# Shaping a minibinder for a MaoC-like domain

Target, a MaoC-like domain-containing protein from the Parcubacteria group: MNTSWEWAKEFPPASEEAIRGFAASIGDNNPIHHDNIAAINGGLRKIVAPGLMVMGFLSAAIAEEIPGVMISEINRLQFKRPLYPGVSPTVLCAREHEHGRLVQLRFEIRDNGEGVIARGSCTLVLPPESS

Starting minibinder, 75 residues: MKLSAEEILLIFLNLLLKGNFKDFLKKSPEEQKKIIIEPLKKYAENSDDKDDPKSEEEIEKRLGELAAKFDSLII

A model of the two together, with the target as the first chain:
Amino acid sequence: MNTSWEWAKEFPPASEEAIRGFAASIGDNNPIHHDNIAAINGGLRKIVAPGLMVMGFLSAAIAEEIPGVMISEINRLQFKRPLYPGVSPTVLCAREHEHGRLVQLRFEIRDNGEGVIARGSCTLVLPPESS
Amino acid sequence: MKLSAEEILLIFLNLLLKGNFKDFLKKSPEEQKKIIIEPLKKYAENSDDKDDPKSEEEIEKRLGELAAKFDSLII
Repeated sequence: MNTSWEWAKEFPPASEEAIRGFAASIGDNNPIHHDNIAAINGGLRKIVAPGLMVMGFLSAAIAEEIPGVMISEINRLQFKRPLYPGVSPTVLCAREHEHGRLVQLRFEIRDNGEGVIARGSCTLVLPPESS
Repeated sequence: MKLSAEEILLIFLNLLLKGNFKDFLKKSPEEQKKIIIEPLKKYAENSDDKDDPKSEEEIEKRLGELAAKFDSLII
């Protein structure tokens, strides 16, 4: 049975060029981010986004919905599917637990046509006197 | 204090919480690298741990190791 989500943010798709550029920026030389032939030989349809790029969408979604927080911990993180160029990722979030300024946030990042790209939970620290 | 893969991930995510990821993705790879590396350099400069990276090249290597850790388990 699926858990309920409190909010969702959809983001524009990244191009192949953006994926290659981001991988270069972080020194990720894994050919599956750079070379379509290497990716196809590895069982993928084309190059895929680095995991750190996927996680950037989580930060973007949190910043848009809950400005002023920080992330103090990633409690659980699983990658399930690649993020392909041309796919608009959707970030889904729900609060699981709140204690003082700490919020436990459950998240998924989805390819709307294929399913879960990444899932997990993180701890947010709310700003003092704001919530 | 140690600049671990987990610490790099948190620094990266919090960098993007304070910035604009959409605008970040429009920048050149060279500018993206500069933006990512700068908070890691600042963190390392404040460290007394001799094992923490002190050069941009060492920080880039640690960042690449984090990136490799995110290879999909299921793909």

The site spans two helical stretches of the target, around F22–I26 and G51–E64, and strands running through M70–I74, L77 and F79. The binder's first two helices cover the central helix and its neighbors, its third reaches target S25, and its fourth extends from target I26 to F79.

All structures and binding outcomes here come from computation, with nothing measured. Each design adds mutations to the best binder so far, the working design, and is compared with it.

## Helix 1 and the target's central helix

Q: Is L9Y+L63I+L73F harmful or helpful?

A: Very harmful, the prediction says. Binder Y9 trades leucine's contact with target I74 for L52 and M55, bringing a polar hydroxyl toward greasy side chains. Binder I63 only grazes target I26, while F73 settles against target F79 and P82. Either the hydroxyl or the looser fit could be responsible.

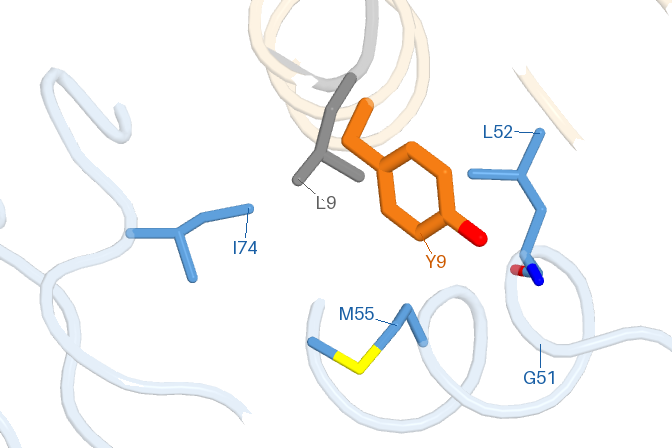
L9Y near target L52, M55 and I74, with the old side chain gray, the new one orange and target residues blue. Throughout, dashed lines are the polar contacts of just the one model drawn; the text counts only contacts that most of the models share.

Q: Is the L10I+L17K+I75N variant predicted to lose affinity for the target?

A: Yes, it loses affinity. Binder I10 keeps leucine's partners, and position 75 has no lasting contact either way. Binder K17 hydrogen-bonds to target S59 and V69 but gives up I62 and I71. A charge probably suits this largely nonpolar patch less well than leucine.

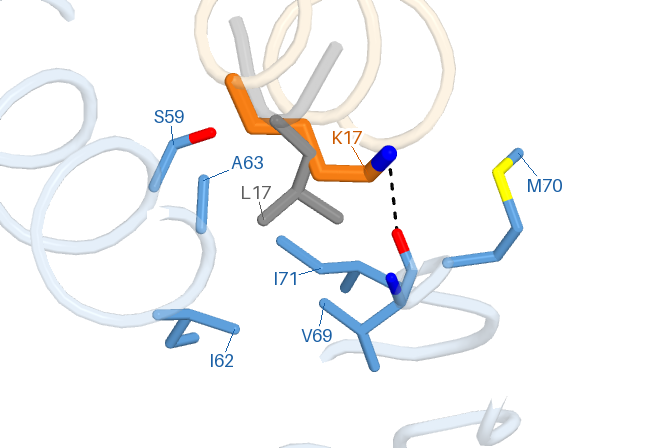
L17K among target S59, I62, A63, V69, M70 and I71.

Q: What happens to binding in the L9H+L16I+L17D variant?

A: It likely goes down. Binder H9 and D17 lose hold of the target, I16 merely brushes target S59 where leucine lay against G56, and the binder shifts position. Polar side chains at 9 and 17 seem to remove nonpolar anchors.

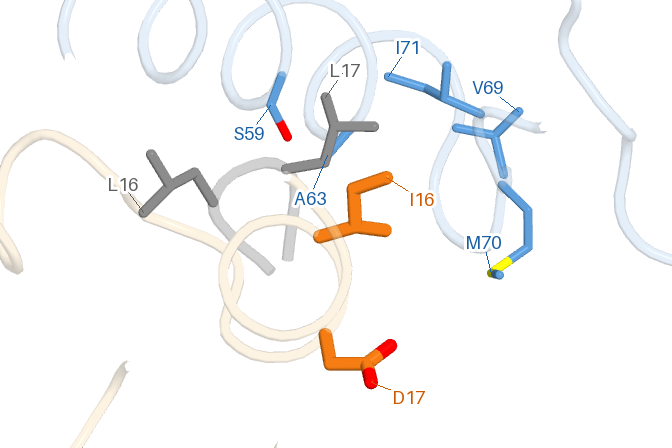
L17D and L16I near target S59, A63 and V69–I71, with the old binder overlaid on the new pose.

## Helices 2 and 3 and the surface around target F22

Q: Does L16Y+L25E harm or help?

A: It apparently does a lot of harm. Binder Y16 adds contacts with target F22 and S59, but E25 leaves target M53 and F57 for A18. Binder F21 also loses target F57 and A60. The bulky ring or the new charge may be unseating helix 2.

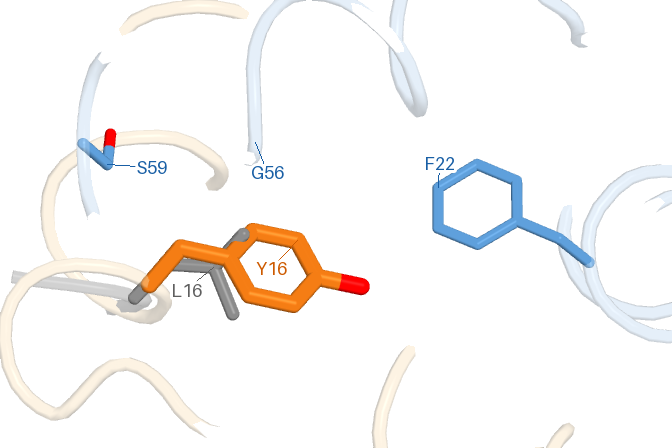
L16Y beside target F22, G56 and S59.

Q: Does the F12K+K33N variant lose affinity?

A: Yes, the predicted loss is large, and the binder can no longer be placed reliably. Binder F12 had rested on target F22 and L52, and K33 on target S25. Swapping an aromatic ring for a charge at a hydrophobic spot is the likelier cause, though neither mutation is tested alone.

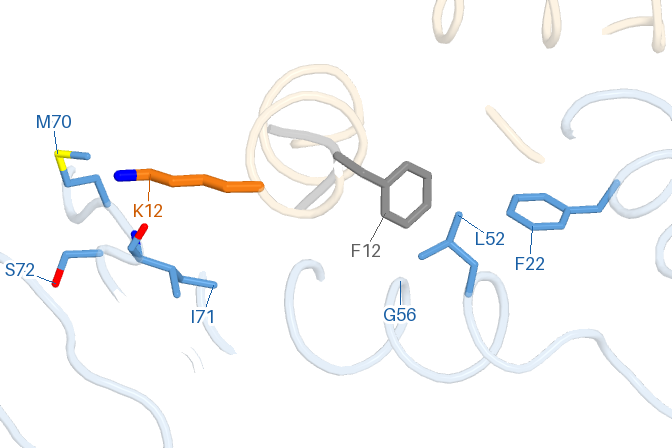
F12K near target F22 and L52, with the variant overlaid on the earlier design's pose.

Q: How does binding respond to F24Q+Q32K+L63Q?

A: It likely falls steeply, again with no trustworthy arrangement of the complex. Binder F24 had covered target F22, L63 had touched target I26, and Q32 had hydrogen-bonded to target S25. Making the nonpolar residues polar while replacing that bonding partner plausibly undermines this whole side.

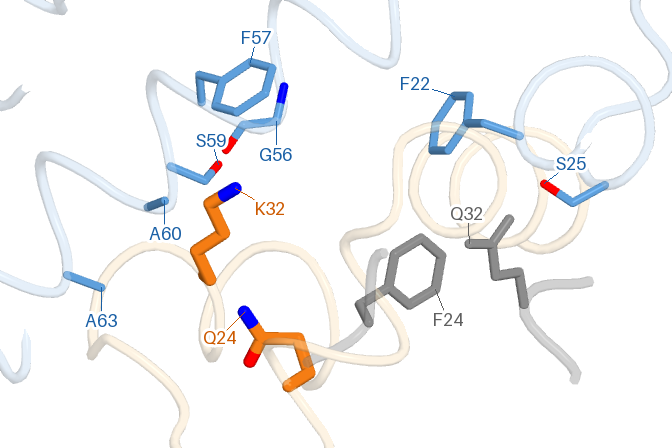
Q32K and F24Q near target F22 and S25, with the variant overlaid on the earlier design's pose.

## The target's strands

Q: Is E6K+L9F harmful or helpful?

A: Helpful, apparently, and this becomes the working design. Binder K6 forms a salt bridge with target E73, where glutamate made no lasting contact. Binder F9 keeps target I74 and adds L52, M55 and L77, although binder L10 loses target I71. The ring seems to fill a hydrophobic pocket without tyrosine's hydroxyl, but the credit cannot be divided between the mutations.

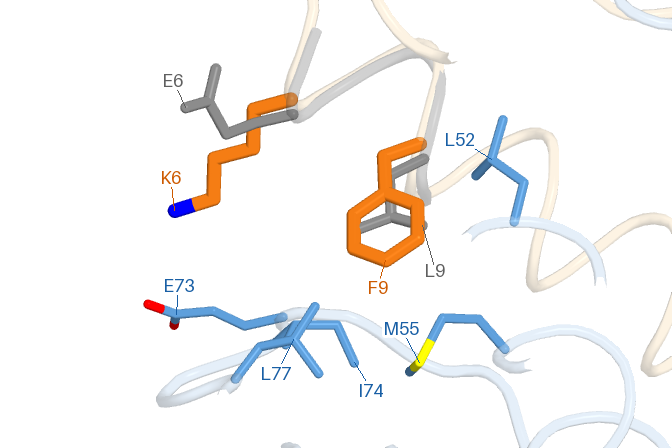
L9F and E6K with target L52, M55, E73, I74 and L77.

Q: Does L66E+I74V cost the binder affinity?

A: Yes, affinity is predicted to drop. Binder L66 touched target L52, and E66 does not. The smaller V74 moves from target F79 to Q78. Both mutations give up hydrophobic contact, which may outweigh small gains elsewhere.

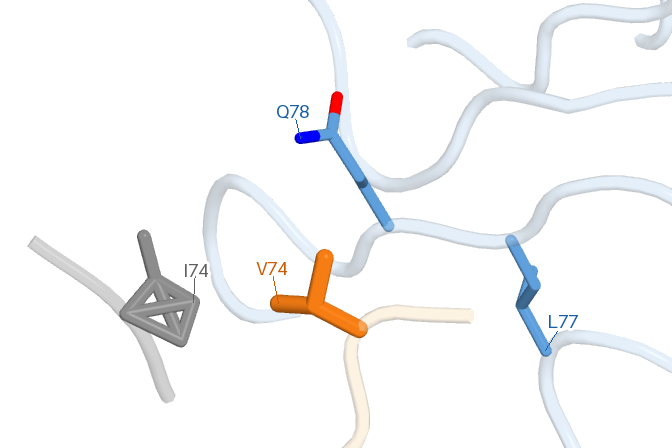
I74V near target L77 and Q78, with the old binder overlaid on the new pose.

Q: What happens to binding with M1S+F70V+I74M?

A: It likely goes up, and all three mutations join the working design. Position 1 stays off the interface, and binder M74 keeps target F79. Binder V70 retains target G51, L52 and F79 but releases L77, which binder L73 now touches. Binder D71 gains a hydrogen bond to the backbone of target G51. A smaller residue at 70 may let helix 4 sit better.

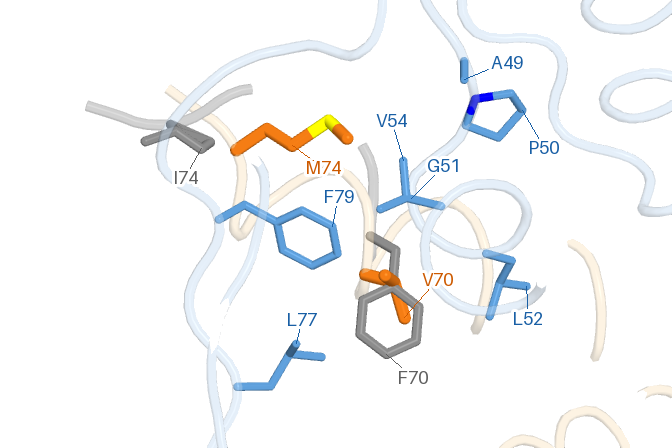
F70V and I74M near target G51, L52, L77 and F79.

## The rim and center of the site

Q: Is K22L+L73M a hindrance or a help?

A: Neither, apparently, so the working design stands. Binder L22 keeps lysine's contact with target P12 and adds F11. Binder M73 covers target L77 and F79 as leucine did, a like-for-like nonpolar exchange.

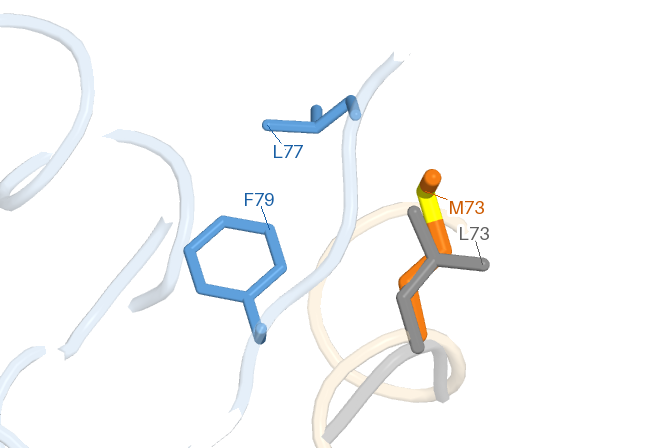
L73M against target L77 and F79.

Q: Does the L13I+L16N+Q32F variant lose affinity for the target?

A: Yes, a great deal in the model. Binder I13 keeps target M55 but loses I74 and the backbone hydrogen bond to S59, perhaps because isoleucine branches closer to the helix. Binder N16 loses leucine's light touch on target G56 and S59. Binder F32 lies against target G21 and cannot replace glutamine's hydrogen bond to S25.

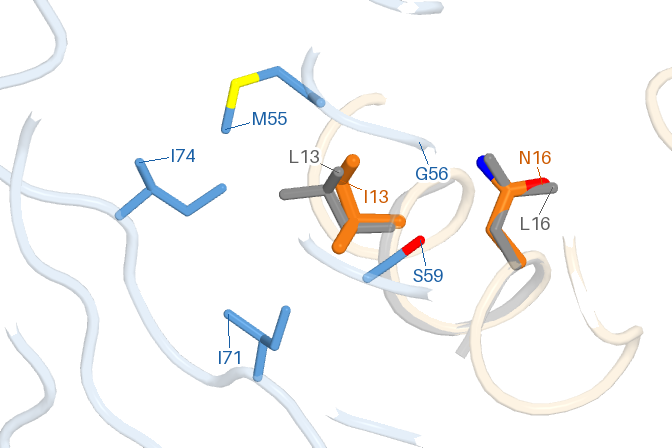
L13I and L16N near target M55, G56, S59 and I74.

Q: What does G64A+L73M do to binding?

A: Binding likely stays put, and neither mutation is kept. Binder G64 shared a backbone hydrogen bond with target I26, whereas A64 touches G27, possibly an even trade. Binder M73 again meets target L77 and F79.

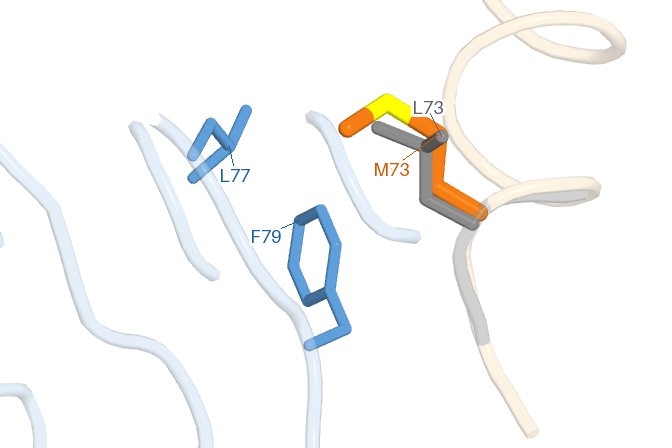
L73M beside target L77 and F79.

Q: Is K33Q+L73M harmful or helpful?

A: Neither, by the prediction, and the working design is unchanged. Binder Q33 rests on target S25 as lysine did, suggesting that this contact needs no charge. Binder M73 keeps leucine's partners.

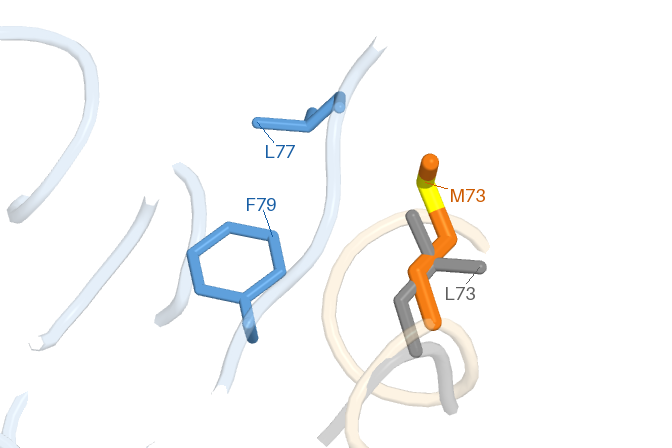
L73M with target L77 and F79.

Q: Does the Q32K+L66I variant give up affinity?

A: Yes, the computed loss is large. Binder K32 still touches target S25 but no longer hydrogen-bonds to it, and neighboring P29 and K33 lose their hold on target G21 and S25. Binder I66 fails to reach target L52, so shape may matter there as much as hydrophobicity.

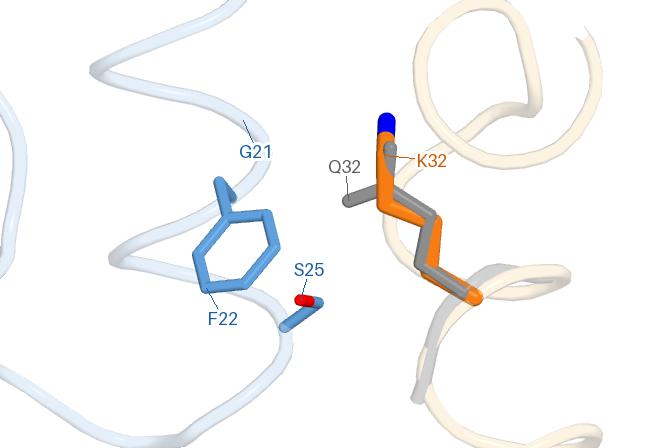
Q32K near target G21, F22 and S25.

## Around target L52, F79 and I26

Q: What happens to binding in the F9M+M74W variant?

A: It likely goes down. Binder M9 keeps target L52 but loses M55, I74 and L77. Binder W74 spreads beyond target F79 onto K80, R81 and P82. That extra reach at the edge may not repay an underfilled pocket.

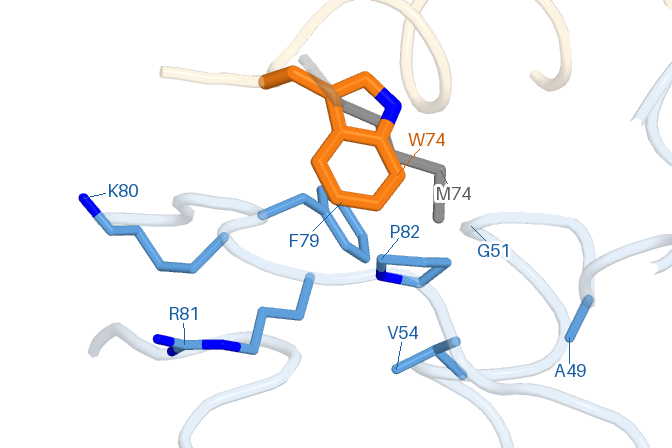
M74W along target F79, K80, R81 and P82.

Q: Does K42D+G64A+S72A harm or help?

A: Neither, apparently, so it is set aside. Binder positions 42 and 72 have no lasting target contact before or after, which may be why even a charge reversal is tolerated. Binder A64 again exchanges glycine's bond to target I26 for contact with G27.

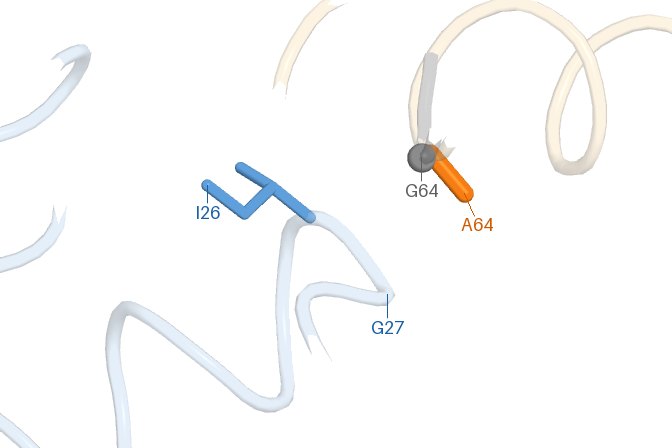
G64A beside target I26 and G27.

Q: Is the F9T+L10N variant expected to lose affinity?

A: Yes, by a wide margin. Small, polar T9 leaves the pocket formed by target L52, M55, I74 and L77. Binder N10 replaces leucine's contacts with target S72 and E73 with a hydrogen bond to the S72 backbone, probably poor compensation for so much lost nonpolar surface.

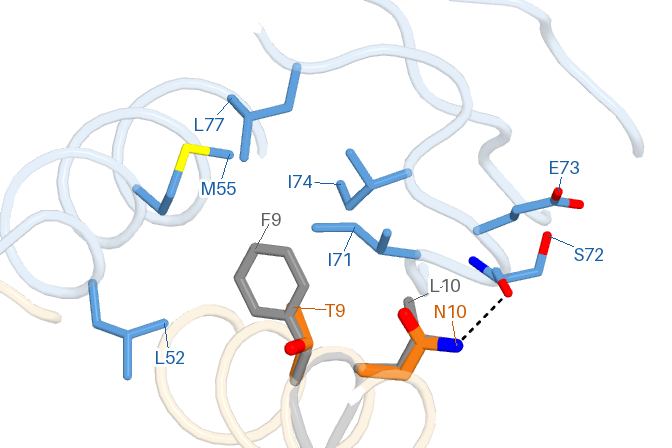
L10N and F9T near target L52, M55, S72, E73, I74 and L77.

## What this target wants

The best design carries M1S+E6K+L9F+F70V+I74M. It is predicted to bind far better than the start, and its interface is modelled with confidence.

Final sequence: SKLSAKEIFLIFLNLLLKGNFKDFLKKSPEEQKKIIIEPLKKYAENSDDKDDPKSEEEIEKRLGELAAKVDSLMI

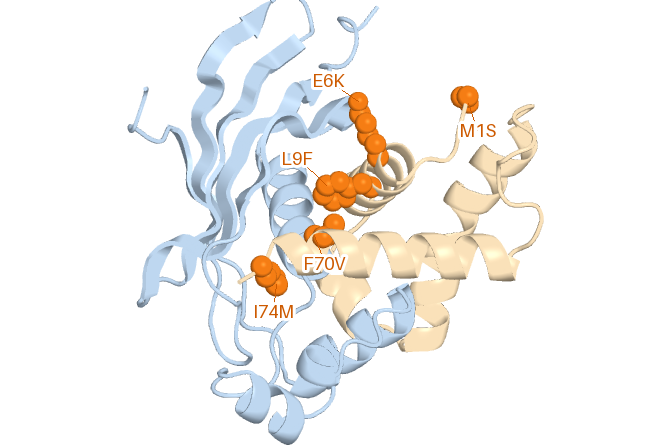
The final complex, with the target pale blue, the binder pale orange and the side chains that differ from the start as orange spheres.

Mutations always came in groups, so advice on any single position is an inference. The predictions favor a hydrophobic face on binder helix 1: phenylalanine at 9 for the pocket of target L52, M55, I74 and L77, phenylalanine at 12 against target F22 and L52, and leucines at 10, 13 and 17 along the strands and central helix. Binder F21, F24 and L25 extend that face over target F22 and F57.

On helix 4 and just beyond, they favor binder L63 against target I26, L66 against target L52, and moderately sized nonpolar residues near target F79: valine at 70, leucine or methionine at 73, and methionine at 74.

The favored polar contacts include binder Q32 to target S25, N14 to the backbone of target I71, and D71 to target H33 and G51. Binder K6 arrived with an improvement, but its salt bridge is not among the final contacts. Binder positions 22, 33, 42, 64 and 72 appear to allow some freedom.

The predictions argue against charged or polar residues on the hydrophobic face, against replacing binder Q32, and against assuming that isoleucine can stand in for leucine at 13, 63 or 66.